The target was the HicB-like antitoxin of toxin-antitoxin system domain-containing protein, a bacterial protein represented by this sequence: MRYPVTLTRDTNNTYLVRFPDVPGAVTYGETIRDAMAHARDAFLTVVDALIKDRKPVPAPSPIGRRQLFVVIPAREAAKIELYRTMQAKKVGKAELGRRLDVHLPQIDRLLNMRHGSQIDQIEAAFGALGKRIDITVSDATERHPARERRVGAVDRRAVARPAQRAHR

The starting binder was a 64-residue miniprotein: NEELKSLEKFIKNAEDGMAIREAFMKKLAGDKELVKNFKKLYKIVLKFYKKTKKQYEEVKAKLQ

In silico complex, binder last:
Amino acid sequence: MRYPVTLTRDTNNTYLVRFPDVPGAVTYGETIRDAMAHARDAFLTVVDALIKDRKPVPAPSPIGRRQLFVVIPAREAAKIELYRTMQAKKVGKAELGRRLDVHLPQIDRLLNMRHGSQIDQIEAAFGALGKRIDITVSDATERHPARERRVGAVDRRAVARPAQRAHR
Amino acid sequence: NEELKSLEKFIKNAEDGMAIREAFMKKLAGDKELVKNFKKLYKIVLKFYKKTKKQYEEVKAKLQ
């Protein structure tokens, strides 16, 4: 699971990171590494709030060939997909708890971006929704933000055009 | 003046980001862990907002 981002540099070595799909996850850093780490944390925090507020988690837009992205950790990605599956099937937390014979706080933990849920508990929750997790492993040779100097070469003028998307 | 326009965009993005975080913290105030995480993110944005605002005023003053 990957979400596209835009990274913009100010003259004061300030990096702005935005998620086109998740506007509330905007953040800053003193380095590209710091800004990208802050972006992942902001994404997970906003998504946690969306789930607690019973709002949809926006789907990621397609990632262009030269576009930067944040990789969502596998456990958090599985929790996001569990929440989406619950919404698609119109199964609330109380009903999922009944199907699994567990109390509501255990379901709350399964949907919490900060809780270290066990994989077998996540699998059981999907099973109660008629779903199975299949795992695909990809090469780690996908583009790294620190290697993509195109974003660092995009000057202050590109930042002054907020309506312009990076994949254009 | 392109530098001022660039800094204005950074300032606006910081203000929008802080406002969104404040709205979530207010709506979900009963969730102390969530509020704590939003406060951490808010402080990051506020730090860069203040830095950018100061730079904006300095650049603006030099153009007089």

The site combined the target's strands and loops around T8–R18 and P23–E30 with its helix from H38 to D53. Two binder helices, joined by a loop, lay across this surface, meeting nonpolar target side chains such as L16, Y28, V46 and A49 as well as charged ones such as D10, D41 and K52. All structures and outcomes below were computed, and none was measured. Each candidate was made from the best design so far and compared with it, and swaps always refer to binder positions.

The first candidate carried A14K, in the first helix, where alanine packed against target Y28 and made a backbone hydrogen bond to it. The swap was predicted to be harmful. Lysine formed a salt bridge with target D10, but the backbone bond disappeared, and binder F10 lost its contacts with target T8 and L16 and its own bond to Y28. The long side chain probably disturbed a close fit worth more than the new charge pair.

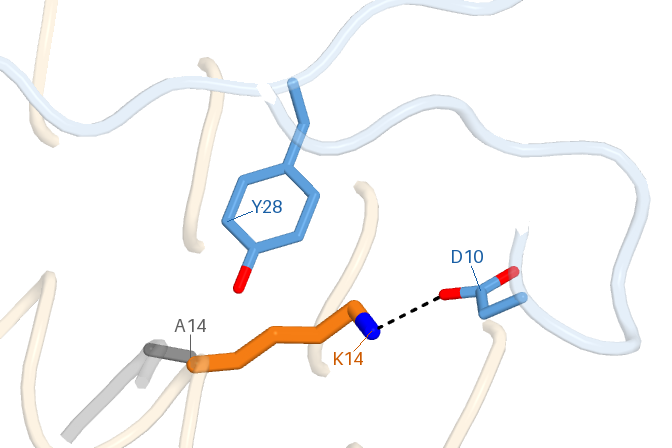
Binder swap A14K near target D10 and Y28, with the old side chain in gray, the new one in orange and target residues in blue. Throughout, dashed lines are the polar contacts of just the one model drawn; the text counts only contacts that most of the models share.

Next came L7N+G17K+I20A+L28V. Binder L7 had no stable contact, G17 grazed target V26, I20 rested on target P23 and G24, and L28, in the loop, lay against target A49. The predicted effect was strongly negative. Although lysine packed on V26, the shorter residues at 20 and 28 gave up their packing, the binder shifted, and its F10 again lost contacts. Lost nonpolar bulk and crowding at position 17 were both plausible causes.

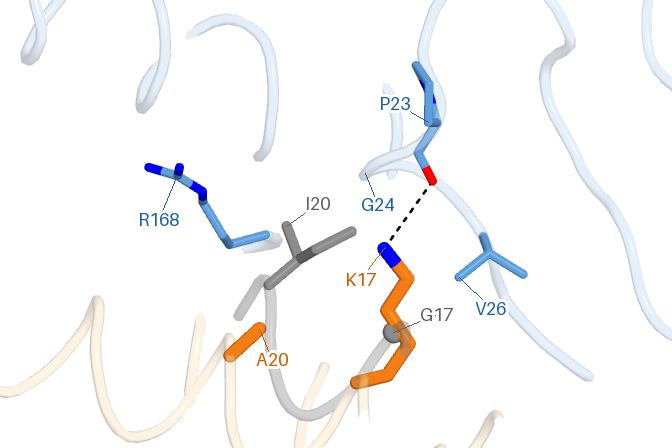
Binder swaps G17K and I20A with target P23, G24 and V26.

E3T+R21W+L34Q+L41R altered both helices. Binder E3 brushed target T11, R21 hydrogen-bonded to the backbone of target V26, and the two leucines covered the target helix, L34 at A49 and K52 and L41 at D41, A42 and T45. The set was computed to be unfavorable. Tryptophan packed on target A25, A42 and V46, glutamine bonded to target D48, and arginine paired with D41. However, the packing at 34 was lost and binder F24 left target L50, so the new polar bonds may have been a poor trade.

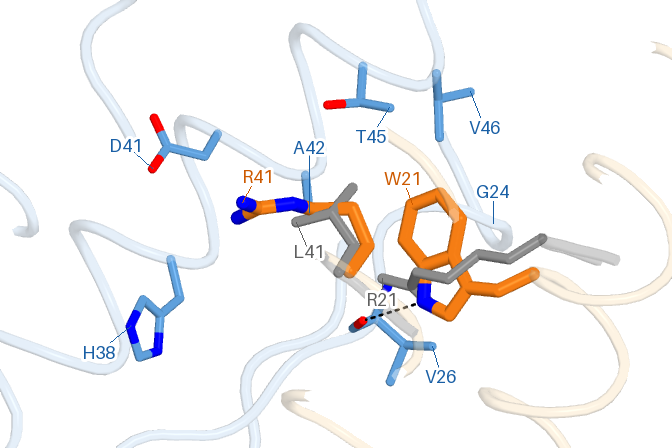
Binder swaps R21W and L41R with target G24, V26, D41, A42, T45 and V46.

K51S shortened a second-helix lysine that lay against target N12 and hydrogen-bonded to its backbone. This was predicted to be damaging. Serine only skimmed N12, presumably lacking the reach to hold that loop.

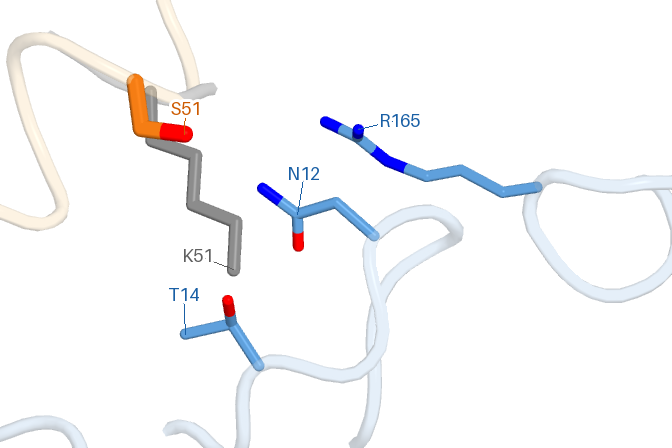
Binder swap K51S beside target N12 and T14.

R21W was then tried alone, replacing the arginine bonded to the backbone of target V26. It was predicted to be highly advantageous and became the best design so far. Tryptophan packed on V26 and hydrogen-bonded to the backbone of target G24. Its ring could plausibly cover nonpolar surface while still supplying a hydrogen-bond donor. The result also suggested that the accompanying swaps had been responsible for its earlier poor showing.

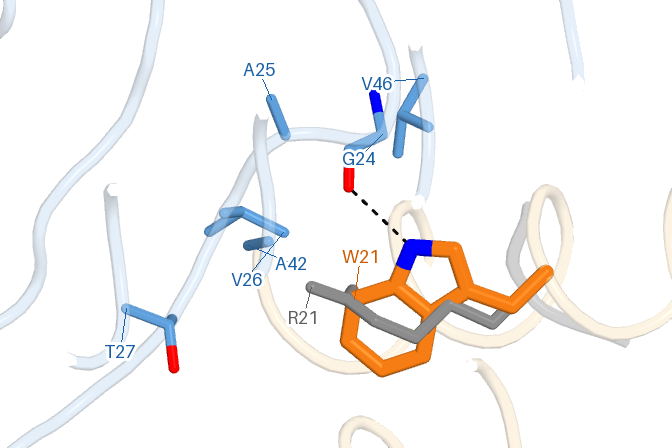
Binder swap R21W among target G24, A25, V26, A42 and V46.

In K9F+A29P+D31E+K40R, binder K9 had only grazed target T8, A29 and K40 had no lasting contacts, and D31 in the loop formed a salt bridge with target K52. The combination was predicted to be helpful, and all four swaps were carried forward alongside W21. Phenylalanine packed on target L16, and arginine paired with target D41 despite lying near target R114. Glutamate kept the packing on K52 without the salt bridge, and proline made no contact. Binder L34, N37 and L41 also gained packing on the target helix. Broader coverage may explain the gain, but no single swap could be credited.

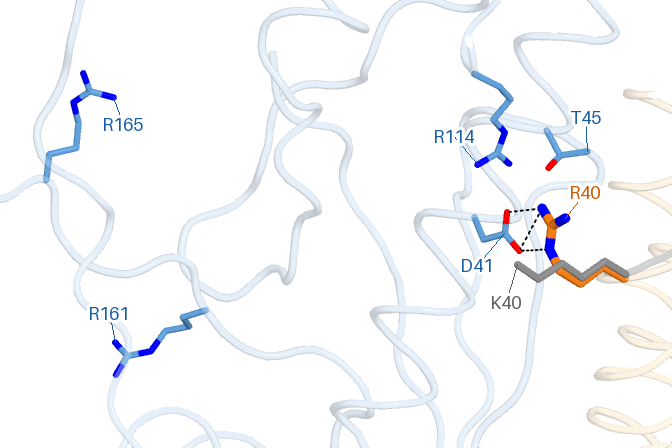
Binder swap K40R with target D41, T45 and R114.

L28T+F38W+L41A+K47R followed. Binder L28 was by now only lightly engaged, whereas F38 packed on target T45, V46 and A49, L41 covered target D41, A42 and T45, and K47 paired with target E30. The predicted effect was severely negative. Tryptophan made only glancing contact with T45, and the other new residues held no stable contacts. The binder had probably lost much of its grip on the target helix, through one side chain too large and another too small.

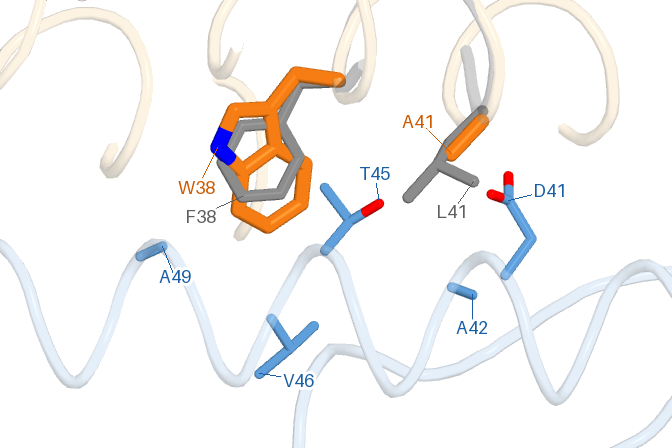
Binder swaps F38W and L41A with target D41, A42, T45, V46 and A49.

F10Y+I20P+I44M+V45L included binder F10, which nestled among target T8, R9, D10, T14, L16 and Y28 and made a backbone bond to Y28. Binder I20 lay on target P23 and G24, I44 on target H38, and V45 on Y28. The candidate was computed to be very unfavorable. Tyrosine bonded to the backbone of D10 but left T14, L16 and Y28, and binder A14 also lost Y28, although methionine reached it. The added hydroxyl may have redirected the ring, and proline may have distorted the first helix.

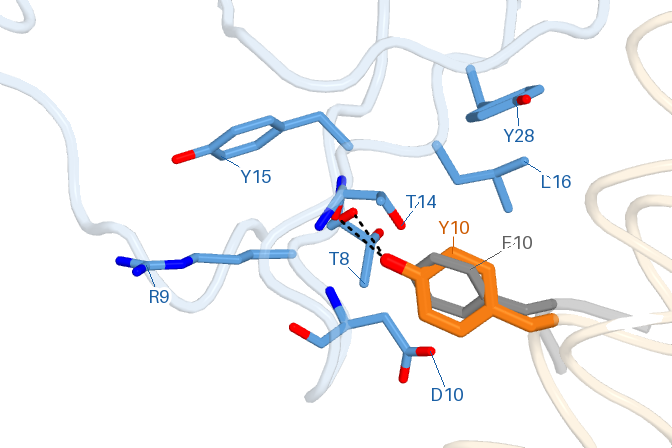
Binder swap F10Y with target T8, R9, D10, T14, L16 and Y28.

F10L+F24D+L28V+R40K replaced the same ring together with binder F24, which packed on target A49 and L50, the peripheral L28, and R40, the partner of target D41. This was predicted to be highly damaging. The binder could not be placed reliably, so its new contacts were unknown. Removing both aromatic rings while bringing a charge to a nonpolar patch was a likely cause.

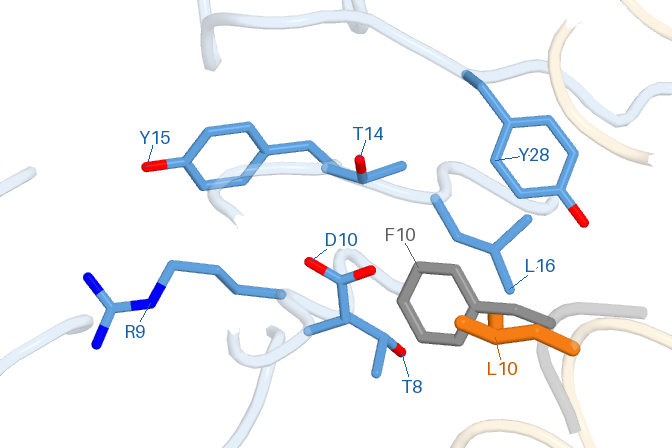
Binder swap F10L, laid onto the earlier design's pose, with target T8, D10, L16 and Y28.

F10E+F24Q+E31N+R40K again changed the rings on the target's strands and helix and the arginine at target D41, along with binder E31, which rested on target K52. It was predicted to be very harmful. Glutamate sat near the like-charged target D10 and lost Y28, glutamine kept target A49 but not L50, and lysine made no salt bridge. Asparagine still reached K52. Charge repulsion and reduced nonpolar packing probably acted together.

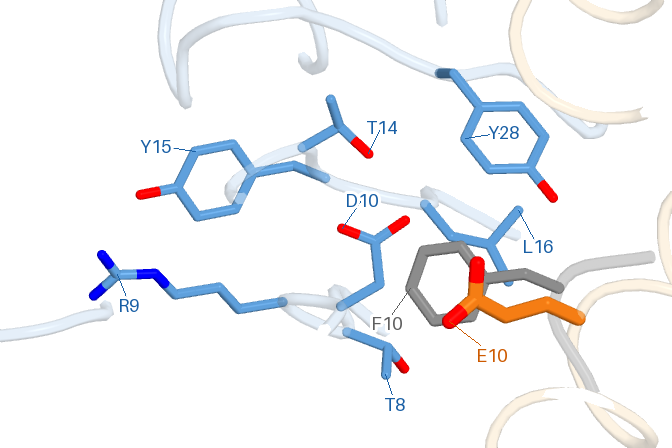
Binder swap F10E with target D10, L16 and Y28.

In L7F+F10W+L41Q+K51E, binder L7 had brushed target D10, F10 sat on the strands, L41 lay on the target helix, and K51 touched target N12 and bonded to target T14. The predicted effect was strongly negative. Phenylalanine at 7 remained marginal, and tryptophan retained target D10, L16 and Y28 but lost T8, R9 and T14. Glutamine bonded to target D41 but left T45, and glutamate made no stable contact. Given the earlier serine result, losing K51 probably contributed.

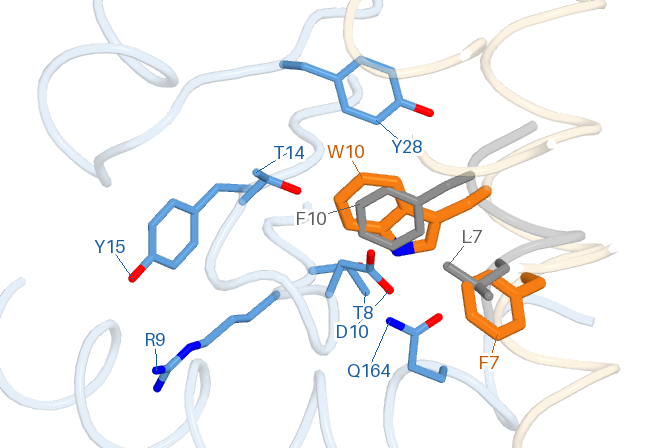
Binder swaps F10W and L7F with target T8, R9, D10, T14 and Y28.

L7G+F10L+F24R+E31A removed the light contact with target D10, the rings at target Y28 and L50, and the packing on target K52. It was computed to be highly unfavorable, and no dependable binding arrangement emerged. Position 24 had now received negative, neutral and positive polar residues, suggesting a need for nonpolar character, although binder F10 had changed each time too.

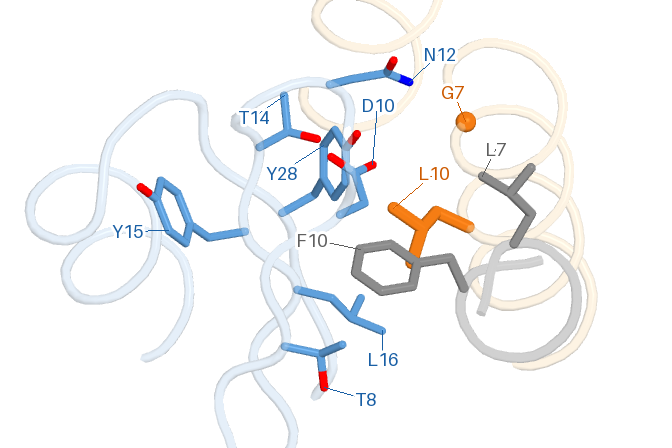
Binder swaps F10L and L7G with target T8, D10, L16 and Y28.

S6H enlarged a first-helix serine that just reached target D10. The swap was predicted to be harmless but offered no clear gain, and it was not kept. Histidine packed on D10 and hydrogen-bonded to it and to the backbone of target R9. Such bonds at the rim may simply have replaced bonds to water.

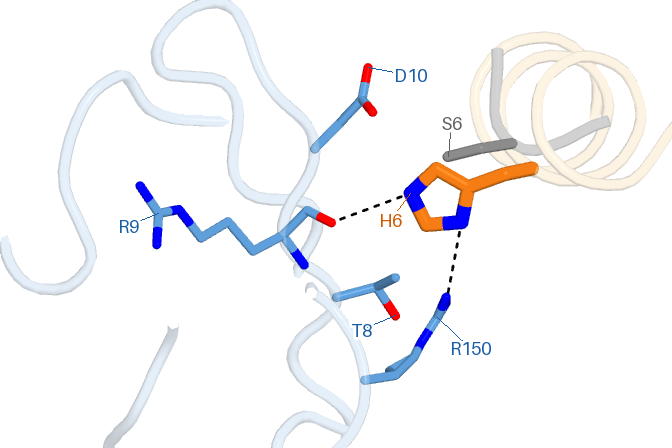
Binder swap S6H beside target T8, R9 and D10.

Q55S shortened a second-helix glutamine that bonded to target T11 and packed on target N12. It was predicted to be tolerated, leaving the best design so far unchanged. Serine bonded to N12 instead, so one polar contact apparently stood in for another.

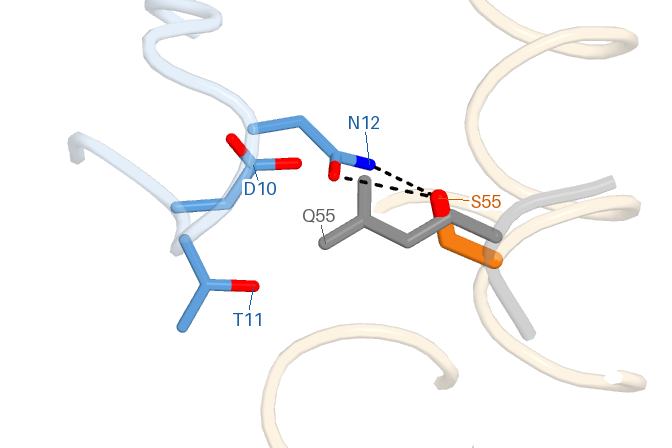
Binder swap Q55S beside target D10, T11 and N12.

E31Q removed the charge from the loop glutamate lying against target K52. The predicted effect was neutral, and glutamate stayed. Glutamine packed in the same way, suggesting that the charge contributed little here.

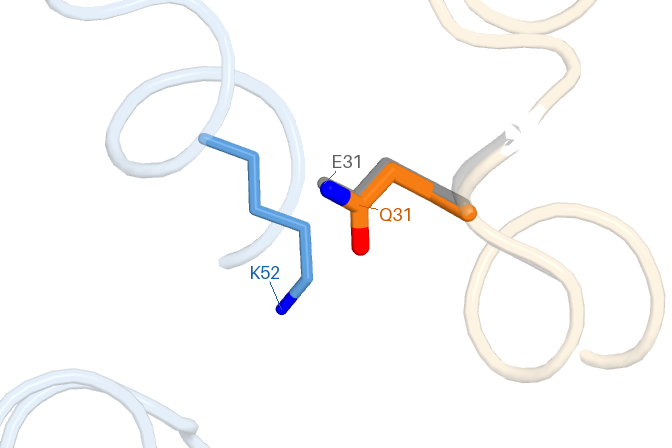
Binder swap E31Q beside target K52.

A14F+I20S+K27Q+Q55S changed the alanine on target Y28, the isoleucine on target P23 and G24, the lysine paired with target D53, and the glutamine at target T11. The set was predicted to be severely damaging. Phenylalanine kept the contacts with Y28, but binder F10 lost that residue and target T14. The new residues at 20 and 27 scarcely reached the target, while serine at 55 again bonded to N12. Since Q55S alone was tolerated, the cost probably lay in crowding at 14, the contacts lost at 20 and 27, or both.

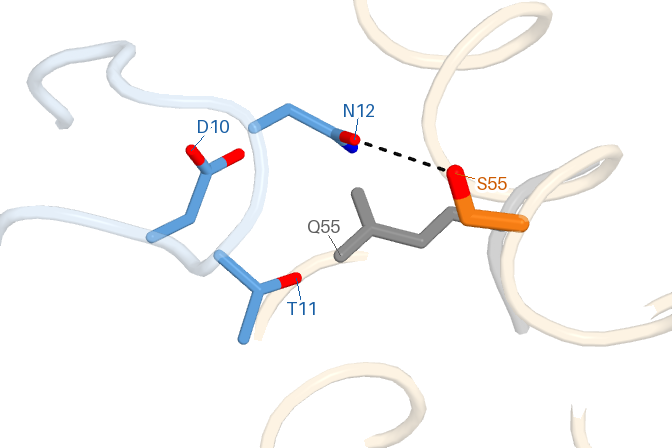
Binder swap Q55S with target D10, T11 and N12.

L34M exchanged the leucine on target D48, A49 and K52 for a more flexible nonpolar residue. It was predicted to be harmless, without improvement, and leucine was retained. Methionine lost D48 but still covered A49 and K52, which appeared to be enough.

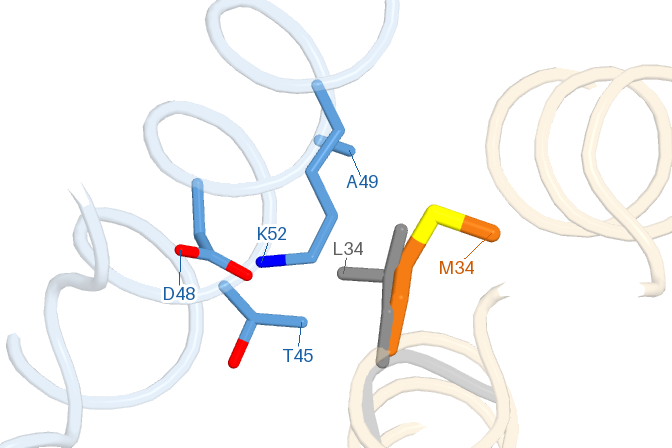
Binder swap L34M with target D48, A49 and K52.

E33M+L34A+F38I+Q55M involved binder E33, which bonded to target N112 near the like-charged target D48, together with L34 and F38 on the target helix and Q55 at target T11. It was computed to be unfavorable. Alanine kept only target K52 and isoleucine only target T45, so neither covered A49. Methionine made no contact at 33, and at 55 it packed without a hydrogen bond. Thinner packing on the helix was the likeliest explanation.

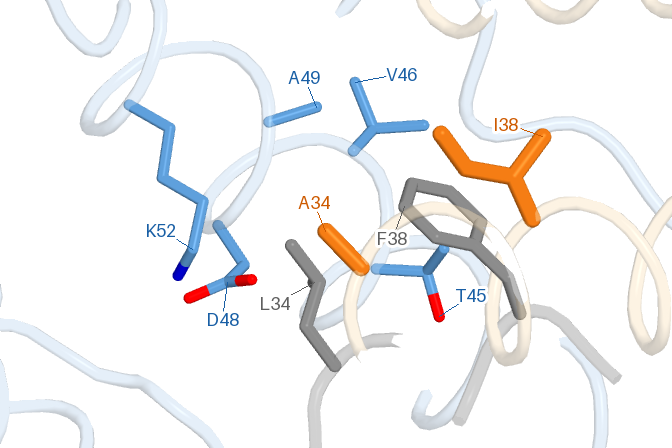
Binder swaps L34A and F38I with target T45, V46, D48, A49 and K52.

E33D shortened the glutamate lying between target N112 and D48. It was predicted to be tolerated, with no clear benefit, and was not adopted. Aspartate made no stable contact, so the lost hydrogen bond may have been offset by reduced repulsion, or both may have mattered little.

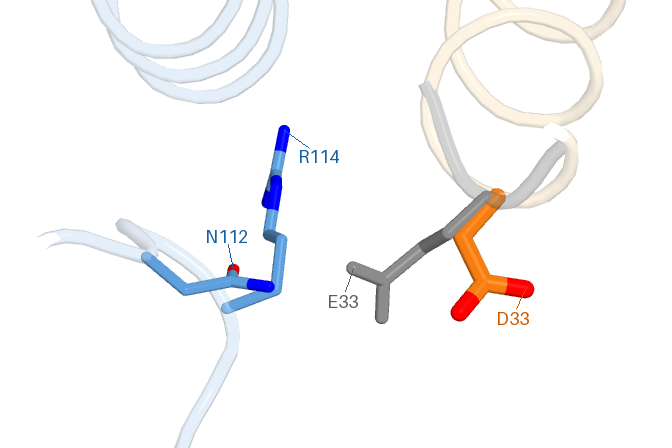
Binder swap E33D near target N112 and R114.

The best design overall therefore carried K9F+R21W+A29P+D31E+K40R and was predicted to be far better than the start, with a confidently modelled interface. Its sequence was: NEELKSLEFFIKNAEDGMAIWEAFMKKLPGEKELVKNFKRLYKIVLKFYKKTKKQYEEVKAKLQ

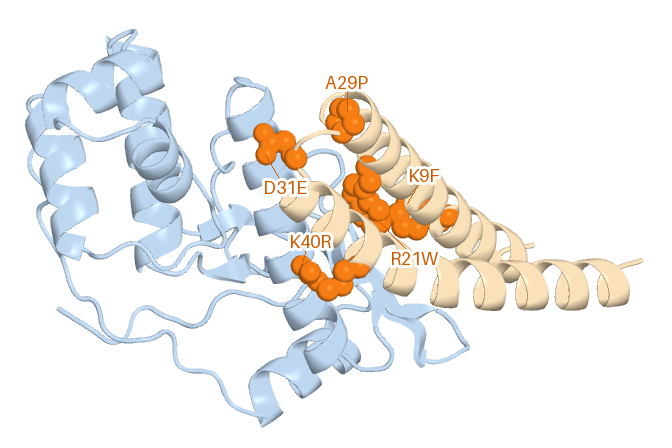
The final complex, with the target in pale blue, the binder in pale orange and side chains differing from the start as orange spheres.

Taken together, the predictions favored close nonpolar packing on both parts of the site. On the target's strands, they favored binder F10 against L16 and Y28, a small residue at 14, and a bulky nonpolar one at 20 over P23 and G24. Tryptophan at 21, bonded to the backbone of target G24, gave the only gain traced to a single swap. On the target helix, they favored binder F24, F38 and L41, with leucine or methionine at 34, although the evidence for 10, 20, 24, 38 and 41 came only from combined swaps.

Around this core, the predictions favored the long lysine at binder 51 reaching target N12, and a set that included F9 on target L16 and R40 paired with target D41. Binder positions 6, 31, 33 and 55 accepted other polar residues. The changes to avoid, by these predictions, were enlarging position 14, shrinking the packed side chains or making them polar, placing an acid at 10 beside target D10, and giving up a close fit for an extra salt bridge or hydrogen bond.